User: The target is beta-hydroxyacyl-ACP dehydratase from Bacteroides.

Target sequence: MGDGSAVFHVALLPDCAVYRGHFPGHPVCPGVCQVEMARQCAGRLAGHPLLIRRIASCRFLTVATPEACPELDLAVTLQPAGEGTWTVTARLSDSGHTYMELKGEMGV

Starting nanobody, numbered sequentially along the chain: EVQLVESGGGLVQPGGSLRLSCAASGFTISDYGMSWVRQAPGKGLEWIGRISRKGDTDYNPSLKSLVTISRDNSKNTLYLQMNSLRAEDTATYYCARDFYDGDPYYGDFDIWGQGTTVTVSS

Computed backbone of the complex, before any changes:
Amino acid sequence: MGDGSAVFHVALLPDCAVYRGHFPGHPVCPGVCQVEMARQCAGRLAGHPLLIRRIASCRFLTVATPEACPELDLAVTLQPAGEGTWTVTARLSDSGHTYMELKGEMGV
Amino acid sequence: EVQLVESGGGLVQPGGSLRLSCAASGFTISDYGMSWVRQAPGKGLEWIGRISRKGDTDYNPSLKSLVTISRDNSKNTLYLQMNSLRAEDTATYYCARDFYDGDPYYGDFDIWGQGTTVTVSS
């Protein structure tokens, strides 16, 4: 729990307005939205909201679209780093692909 | 070595305008897509928009009427012009390298600026 891990089931909603801008005619889940999913899930694991403090690395390994991968798993690991800060790692995947890997810091 | 530095934030009154800058070093800005994102206090990340390698822009539909993204390749700098600012536009604004343009296997957001804070308050 304190330096715990969890796996969250997340969905890409095809009707989200962001897809009209990213990209017209070719819906692609923005990397920012994938990082935001990680922030929300990390907060659930921590038991309180967390805010992004720093993104150390974030790789987008496979293009995520609401059509091709409507349901994904988000694996999150938190490690306390002192001063109300956690080191966070996250991986967004399904059975066939890894879509995102994130390493960063979050806090209150 | 590879770095993005945002600037131009500050306090602005409702209805005002502000232009943010994002100076890139260690890479040529026109070789990549670039995005602006923001994070309001206590809120999540929100994608603002992007500019492609060719100079085409795409925007979050909820913000399209309020923002314009541009770049100056001779200064290796990305800009975000914001108009008609509201209290809800108070946020830390970040620029990020957006590699989706022309390469479907790679989106690298490991190059993010430290952010510049805009406060919209009377």
């Amino acid at each position: 729990m304190g330096d715990g891990s969890a796996v969250f089931h997340v969905a890409l909603l095809p009707d989200c307005a962001v897809y009209r801008g990213h990209f017209p005619g070719h819906p692609v889940c923005p990397g920012v939205c994938q990082v935001e999913m990680a922030r929300q899930c990390a907060g659930r694991l921590a038991g309180h909201p967390l805010l992004i403090r720093r993104i150390a690395s974030c790789r987008f390994l496979t293009v995520a679209t609401p059509e091709a991968c409507p349901e994904l798993d988000l694996a999150v690991t938190l490690q306390p780093a002192g001063e109300g800060t956690w080191t966070v790692t996250a991986r967004l995947s399904d059975s066939g692909h890894t879509y995102m890997e994130l390493k960063g810091e979050m806090g209150v | 070595e590879v770095q993005l530095v945002e600037s131009g934030g500050g306090l602005v009154q409702p209805g005002g305008s502000l232009r943010l800058s994002c100076a890139a070093s260690g890479f040529t800005i026109s070789d990549y897509g670039m995005s602006w994102v923001r994070q309001a206090p206590g809120k999540g990340l929100e994608w603002i928009g992007r500019i492609s390698r060719k100079g085409d822009t795409d925007y979050n539909p909820s913000l399209k009427s309020l923002v314009t993204i541009s770049r100056d390749n001779s200064k290796n700098t990305l800009y975000l012009q914001m108009n008609s600012l509201r209290a809800e536009d108070t946020a830390t604004y970040y620029c990020a390298r957006d590699f989706y343009d022309g390469d479907p296997y790679y989106g690298d957001f490991d190059i993010w600026g430290q952010g510049t804070t805009v406060t919209v308050s009377s």

All structures and effects on binding here are computed, not measured.

In the first trial, what does the substitution Gly107Trp do in the binder's CDR3?

Expert: The predicted effect is negative. Gly107 only grazes the target's Phe60, and with tryptophan the binder cannot be placed reliably. The loop may need glycine's small size or flexibility. The starting design remains the template, meaning the best design so far, on which each trial builds and against which it is judged.

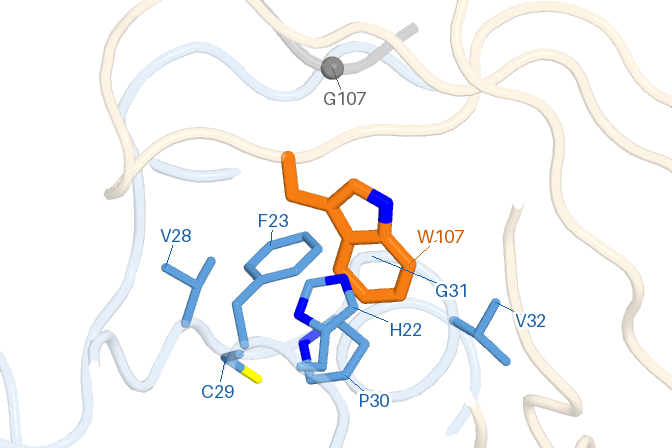
Gly107Trp overlaid on the template's pose near target His22, Phe23 and Gly31, with the old side chain gray, the new one orange and target residues blue. Each close-up shows one of several predicted models, with close polar atoms joined by dashes; the description keeps to bonds found in a majority of the models.

User: What about Tyr106Lys, next door?

Expert: Its predicted effect is also negative. Tyr106 has no consistent target contact, and the lysine variant has no dependable pose, so contacts do not explain the result.

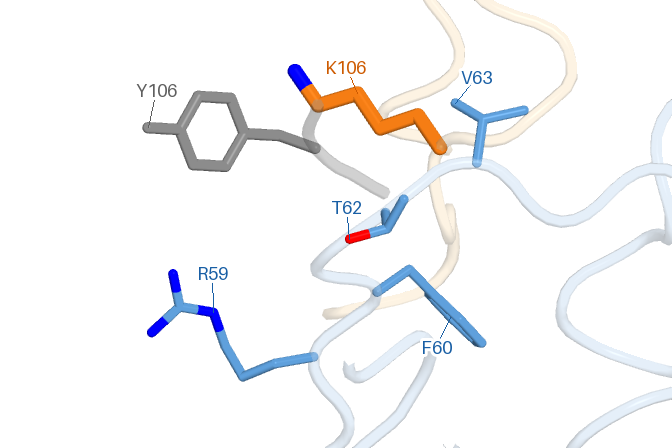
Tyr106Lys overlaid on the template's pose, beside target Arg59, Phe60, Thr62 and Val63.

User: And Arg50Trp in CDR2 together with Gly107Met?

Expert: The pair has a negative predicted effect. In the template, Arg50 brushes the target's His22 and Phe23, and Gly107 skims its Phe60. The variant's placement is uncertain. Added bulk at 107 may again be unwelcome, but neither substitution can be blamed alone.

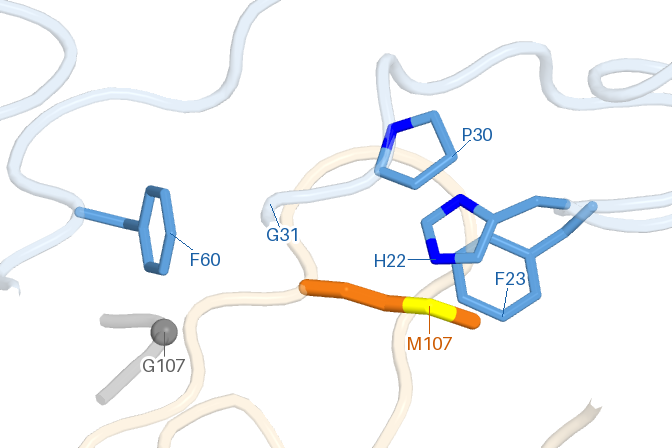
Gly107Met overlaid on the template's pose, near target His22, Phe23, Gly31 and Phe60.

User: How do Phe99Tyr and Tyr105Asn fare together in CDR3?

Expert: The predicted effect is neutral, so neither is kept. Neither original residue touches the target steadily, and nor does the new Tyr99. Asn105 settles against the target's His26 and Val28, but a new contact need not bring a net gain.

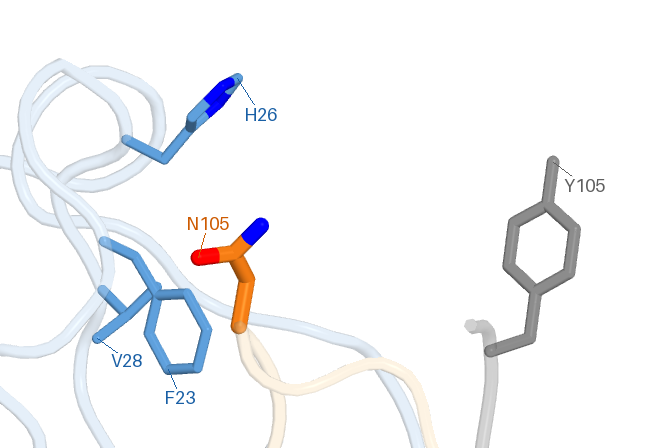
Tyr105Asn near target Phe23, His26 and Val28, with the old binder overlaid on the new pose.

User: What does Pro104His do in the same loop?

Expert: Here the predicted effect is negative. Pro104 makes no lasting target contact, and the histidine variant cannot be positioned with confidence. Contacts offer no explanation.

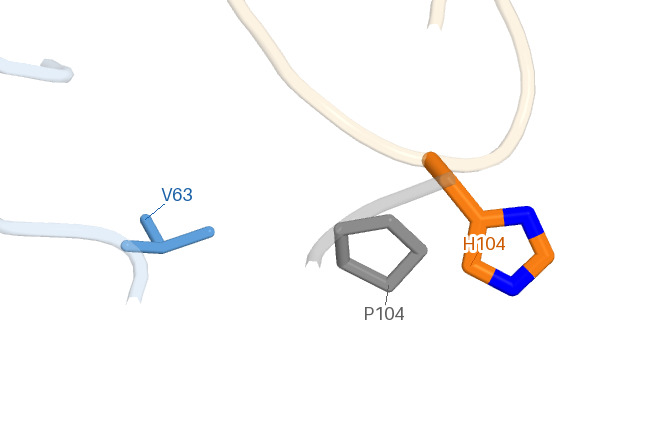
Pro104His near target Val63.

User: What happens with Tyr105Leu plus Asp110Met, also in CDR3?

Expert: The predicted effect is positive, and both enter the template. Asp110 only grazes the target's Ser57 and Cys58, whereas Met110 rests against Gly31 and Phe60 and forms a backbone-to-backbone hydrogen bond with Cys58, in a target strand. Position 105 has no steady contact before or after.

The pose also shifts. Binder Tyr100 gains target Val28, binder Tyr106 gains target Phe60, and binder Phe109 trades target Gly31 for Arg59. Methionine's nonpolar side chain may favor this arrangement, though the credit belongs to the pair.

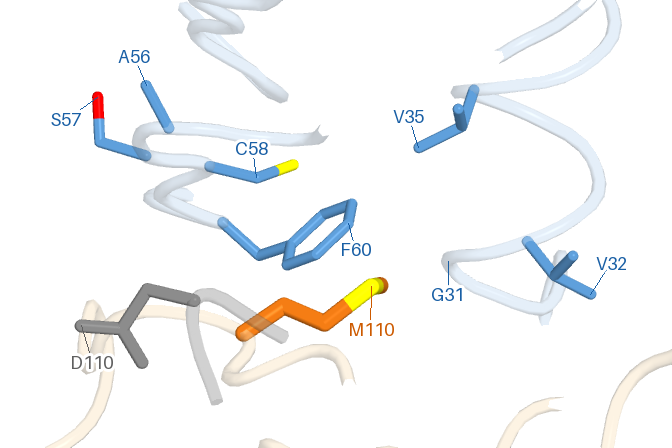
Asp110Met among target Gly31, Val32, Ser57, Cys58 and Phe60.

User: What if Pro104Asp is combined with the reversal Met110Asp?

Expert: The predicted effect is neutral, and the template keeps Pro104 and Met110. Position 104 has no regular contact with either residue. Asp110 gives up methionine's packing and backbone hydrogen bond and merely skims target Cys58, while binder Phe109 moves from target Arg59 to Phe60. Methionine is thus dispensable in this combination. Perhaps Leu105 contributes to the earlier gain, or Asp104 and the repositioned Phe109 compensate.

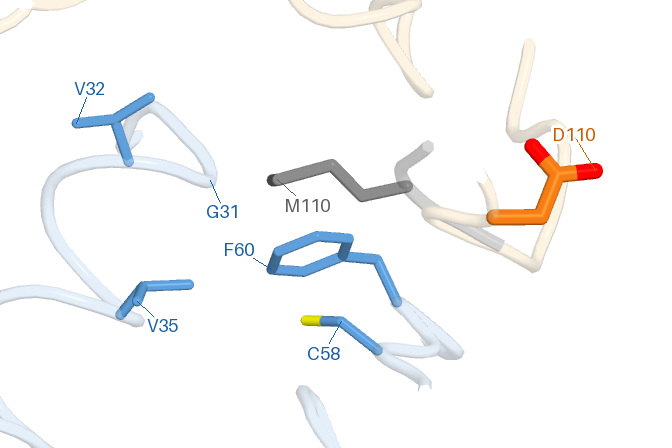
Met110Asp near target Gly31, Cys58 and Phe60.

User: How does Asp58Ile fare in the binder's CDR2?

Expert: It has a strongly negative predicted effect. Asp58 lies against Phe23 in a target loop, and with isoleucine no reliable pose emerges. A hydrophobic residue might seem a natural partner for phenylalanine, but this site may need a polar group or lack room for branching near the backbone.

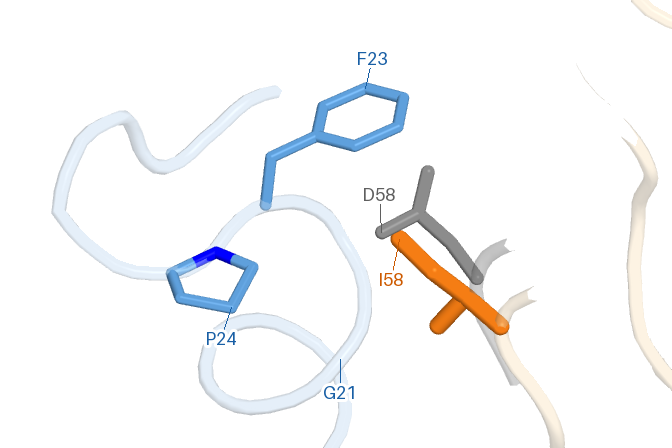
Asp58Ile beside target Gly21, Phe23 and Pro24.

User: And Asp108His with Phe109Val, in CDR3?

Expert: Together their predicted effect is neutral, and neither is adopted. Asp108 lightly touches target Cys58, Arg59 and Phe60, while His108 makes a backbone-to-backbone hydrogen bond with Phe60. Phe109 leans on target Ser57 and Arg59, but the smaller valine only brushes Cys58 and Arg59. Binder Leu45 also loses its packing against target Glu36, as does binder Tyr106 against target Phe60. The gain and losses may cancel.

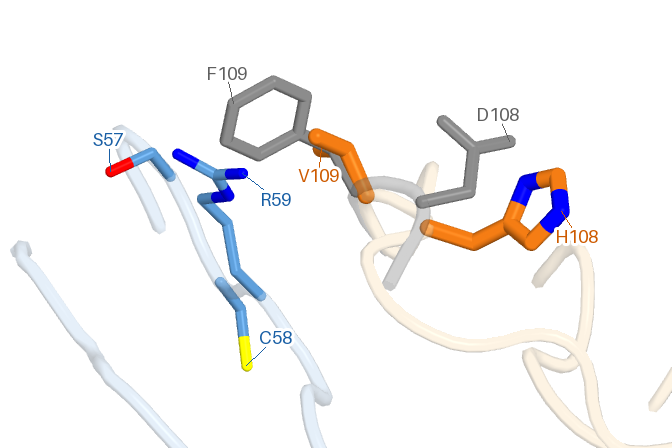
Asp108His and Phe109Val alongside target Ser57, Cys58 and Arg59.

User: What about Asp58Leu in CDR2?

Expert: The predicted effect is negative. Aspartate's contact with target Phe23 gives way to an uncertain placement. Leucine branches farther from the backbone than isoleucine and still fares poorly, which suggests that losing polarity is part of the problem.

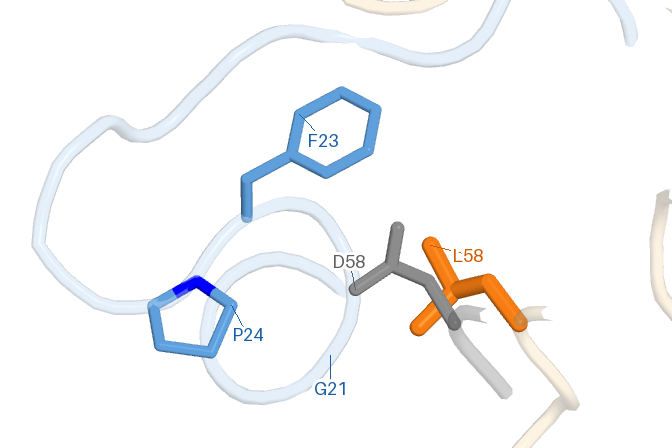
Asp58Leu beside target Gly21, Phe23 and Pro24.

User: What does Tyr100Arg do in CDR3?

Expert: This substitution has a negative predicted effect. Tyr100 nestles against the target's Phe23, Val28 and Val63, and the arginine variant has no trustworthy pose. An aromatic ring probably suits those nonpolar partners better than a flexible, charged chain.

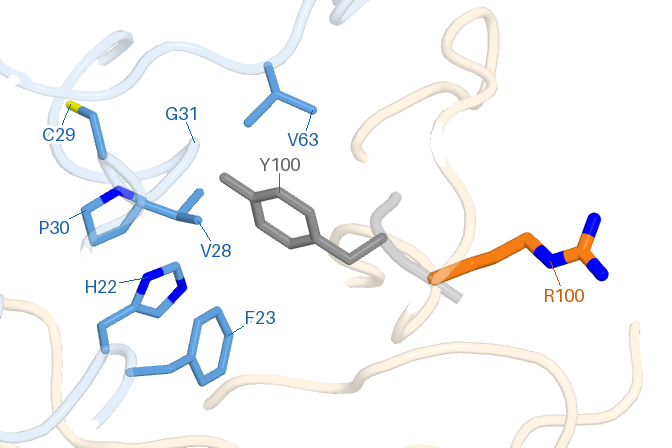
Tyr100Arg among target Phe23, Val28, Pro30 and Val63.

User: And Asp98His, near the start of CDR3?

Expert: Its predicted effect is negative. Asp98 has no persistent target contact, and the variant's position is unclear. Contacts do not account for this, though aspartate might help shape the loop.

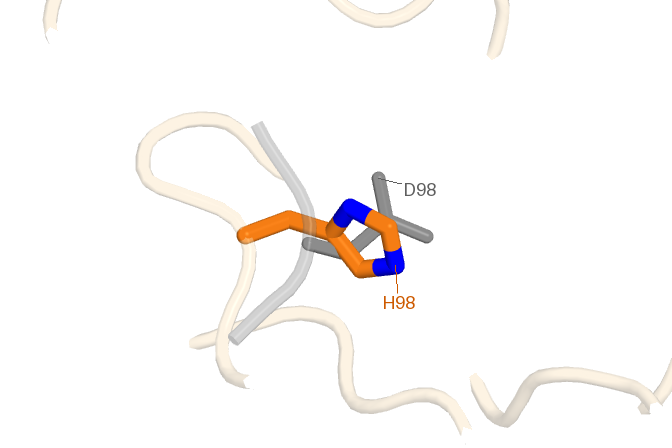
Asp98His, with no target residue close enough to be drawn.

User: How does Tyr106Phe fare?

Expert: The predicted effect is neutral, so Tyr106 stays. In the current template it lies against target Phe60, Thr62 and Val63, and phenylalanine retains Thr62 and Val63. Neither the hydroxyl nor this contact with Phe60 appears to matter much.

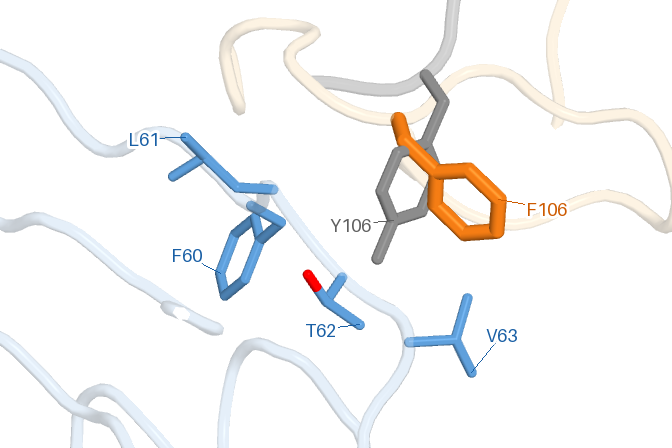
Tyr106Phe beside target Phe60, Thr62 and Val63.

User: What happens with Phe99Tyr alone?

Expert: The predicted effect is positive, and Tyr99 joins the template. Phe99 now touches just Phe60 on the target. Tyrosine keeps that contact, adds Gly31 and Val63, and hydrogen-bonds to target Gln34 and the backbone of Cys29. Binder Tyr106 meanwhile loses target Val63.

The added hydroxyl probably anchors the ring by finding polar partners. Paired earlier with Tyr105Asn, the same substitution makes no steady contact, so its value may depend on the shifted pose.

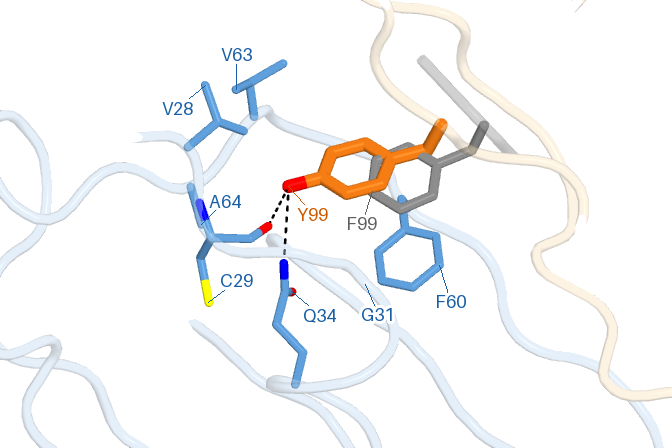
Phe99Tyr among target Cys29, Gly31, Gln34, Phe60 and Val63.

User: What about Tyr99Phe together with Gly107Trp?

Expert: The predicted effect is strongly negative. Position 99 loses its hydrogen bonds and former packing, and touches target His22 instead. Where Gly107 skims target Cys58, Arg59 and Phe60, tryptophan presses against Gly31 and Phe60, previously partners of Tyr99. Binder Tyr100 loses target Phe23 and His26, including a hydrogen bond to the histidine, although binder Pro61 gains target Gly21. Tryptophan may displace the aromatic residues at 99 and 100, but its share cannot be separated from the loss of the hydroxyl.

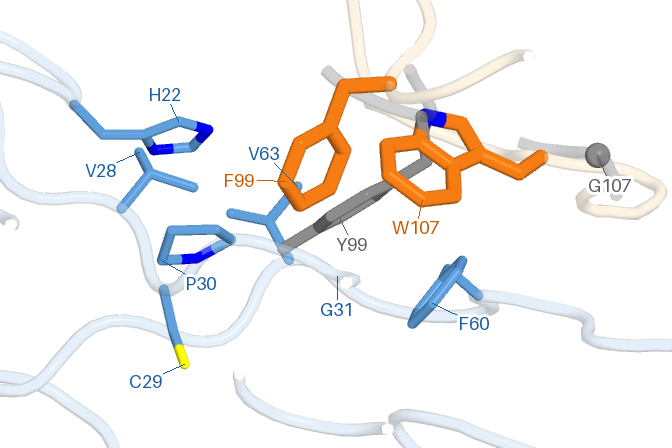
Tyr99Phe and Gly107Trp near target His22, Cys29, Gly31 and Phe60.

User: How does Asp58Asn fare in CDR2?

Expert: It has a positive predicted effect and is carried into the template. Asparagine preserves aspartate's packing against target Phe23 and adds a hydrogen bond to the backbone of target Gly21. The two are similar in size, but an amide can donate a hydrogen bond to a backbone carbonyl. Charged aspartate, isoleucine and leucine side chains cannot, which may explain the preference.

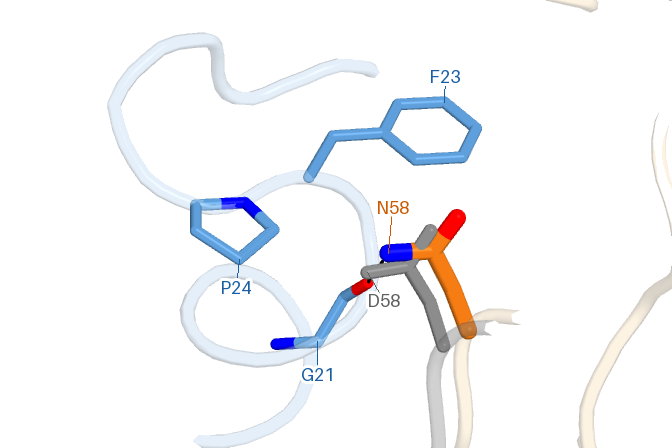
Asp58Asn beside target Gly21, Phe23 and Pro24.

User: Which design is best overall?

Expert: It is the template carrying Asp58Asn, Phe99Tyr, Tyr105Leu and Asp110Met. Relative to the start, their combined predicted effect is strongly positive, though confidence in the modelled interface is only moderate.

Final sequence: EVQLVESGGGLVQPGGSLRLSCAASGFTISDYGMSWVRQAPGKGLEWIGRISRKGDTNYNPSLKSLVTISRDNSKNTLYLQMNSLRAEDTATYYCARDYYDGDPLYGDFMIWGQGTTVTVSS

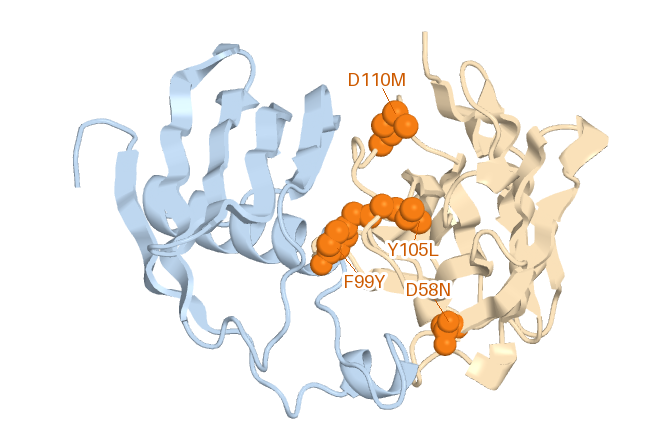
The final complex, with the target pale blue, the binder pale orange and side chains that differ from the start as orange spheres.

User: What does this target want from a binder?

Expert: The predictions favor neighboring tyrosines in CDR3. Tyr99 offers a ring to target Gly31, Phe60 and Val63, with hydrogen bonds to Cys29 and Gln34. Tyr100 covers target Phe23, His26, Val28 and Val63 and hydrogen-bonds to His26. In CDR2 they favor a small, neutral amide at 58, reaching the backbone of target Gly21 and joining binder Arg50 against target Phe23.

The framework also carries much of the modelled interface, though no trial varies it. Nonpolar Val37, Leu45 and Trp47 gather around target Val32, and Pro61 meets target Arg20 and Gly21. Binder Gln39 hydrogen-bonds to the backbone of target Ile52, and the backbone of Leu45 to target Glu36.

Leu105 and Met110 are favored as a pair, although neither keeps a steady contact in the final model. Binder Phe109 rests on target Cys58, but positions 108 to 110 tolerate some paired changes, and 106 accepts phenylalanine.

The predictions argue against branched hydrophobic residues at binder position 58, arginine at 100, lysine at 106, histidine at 98 or 104, and bulk in place of Gly107.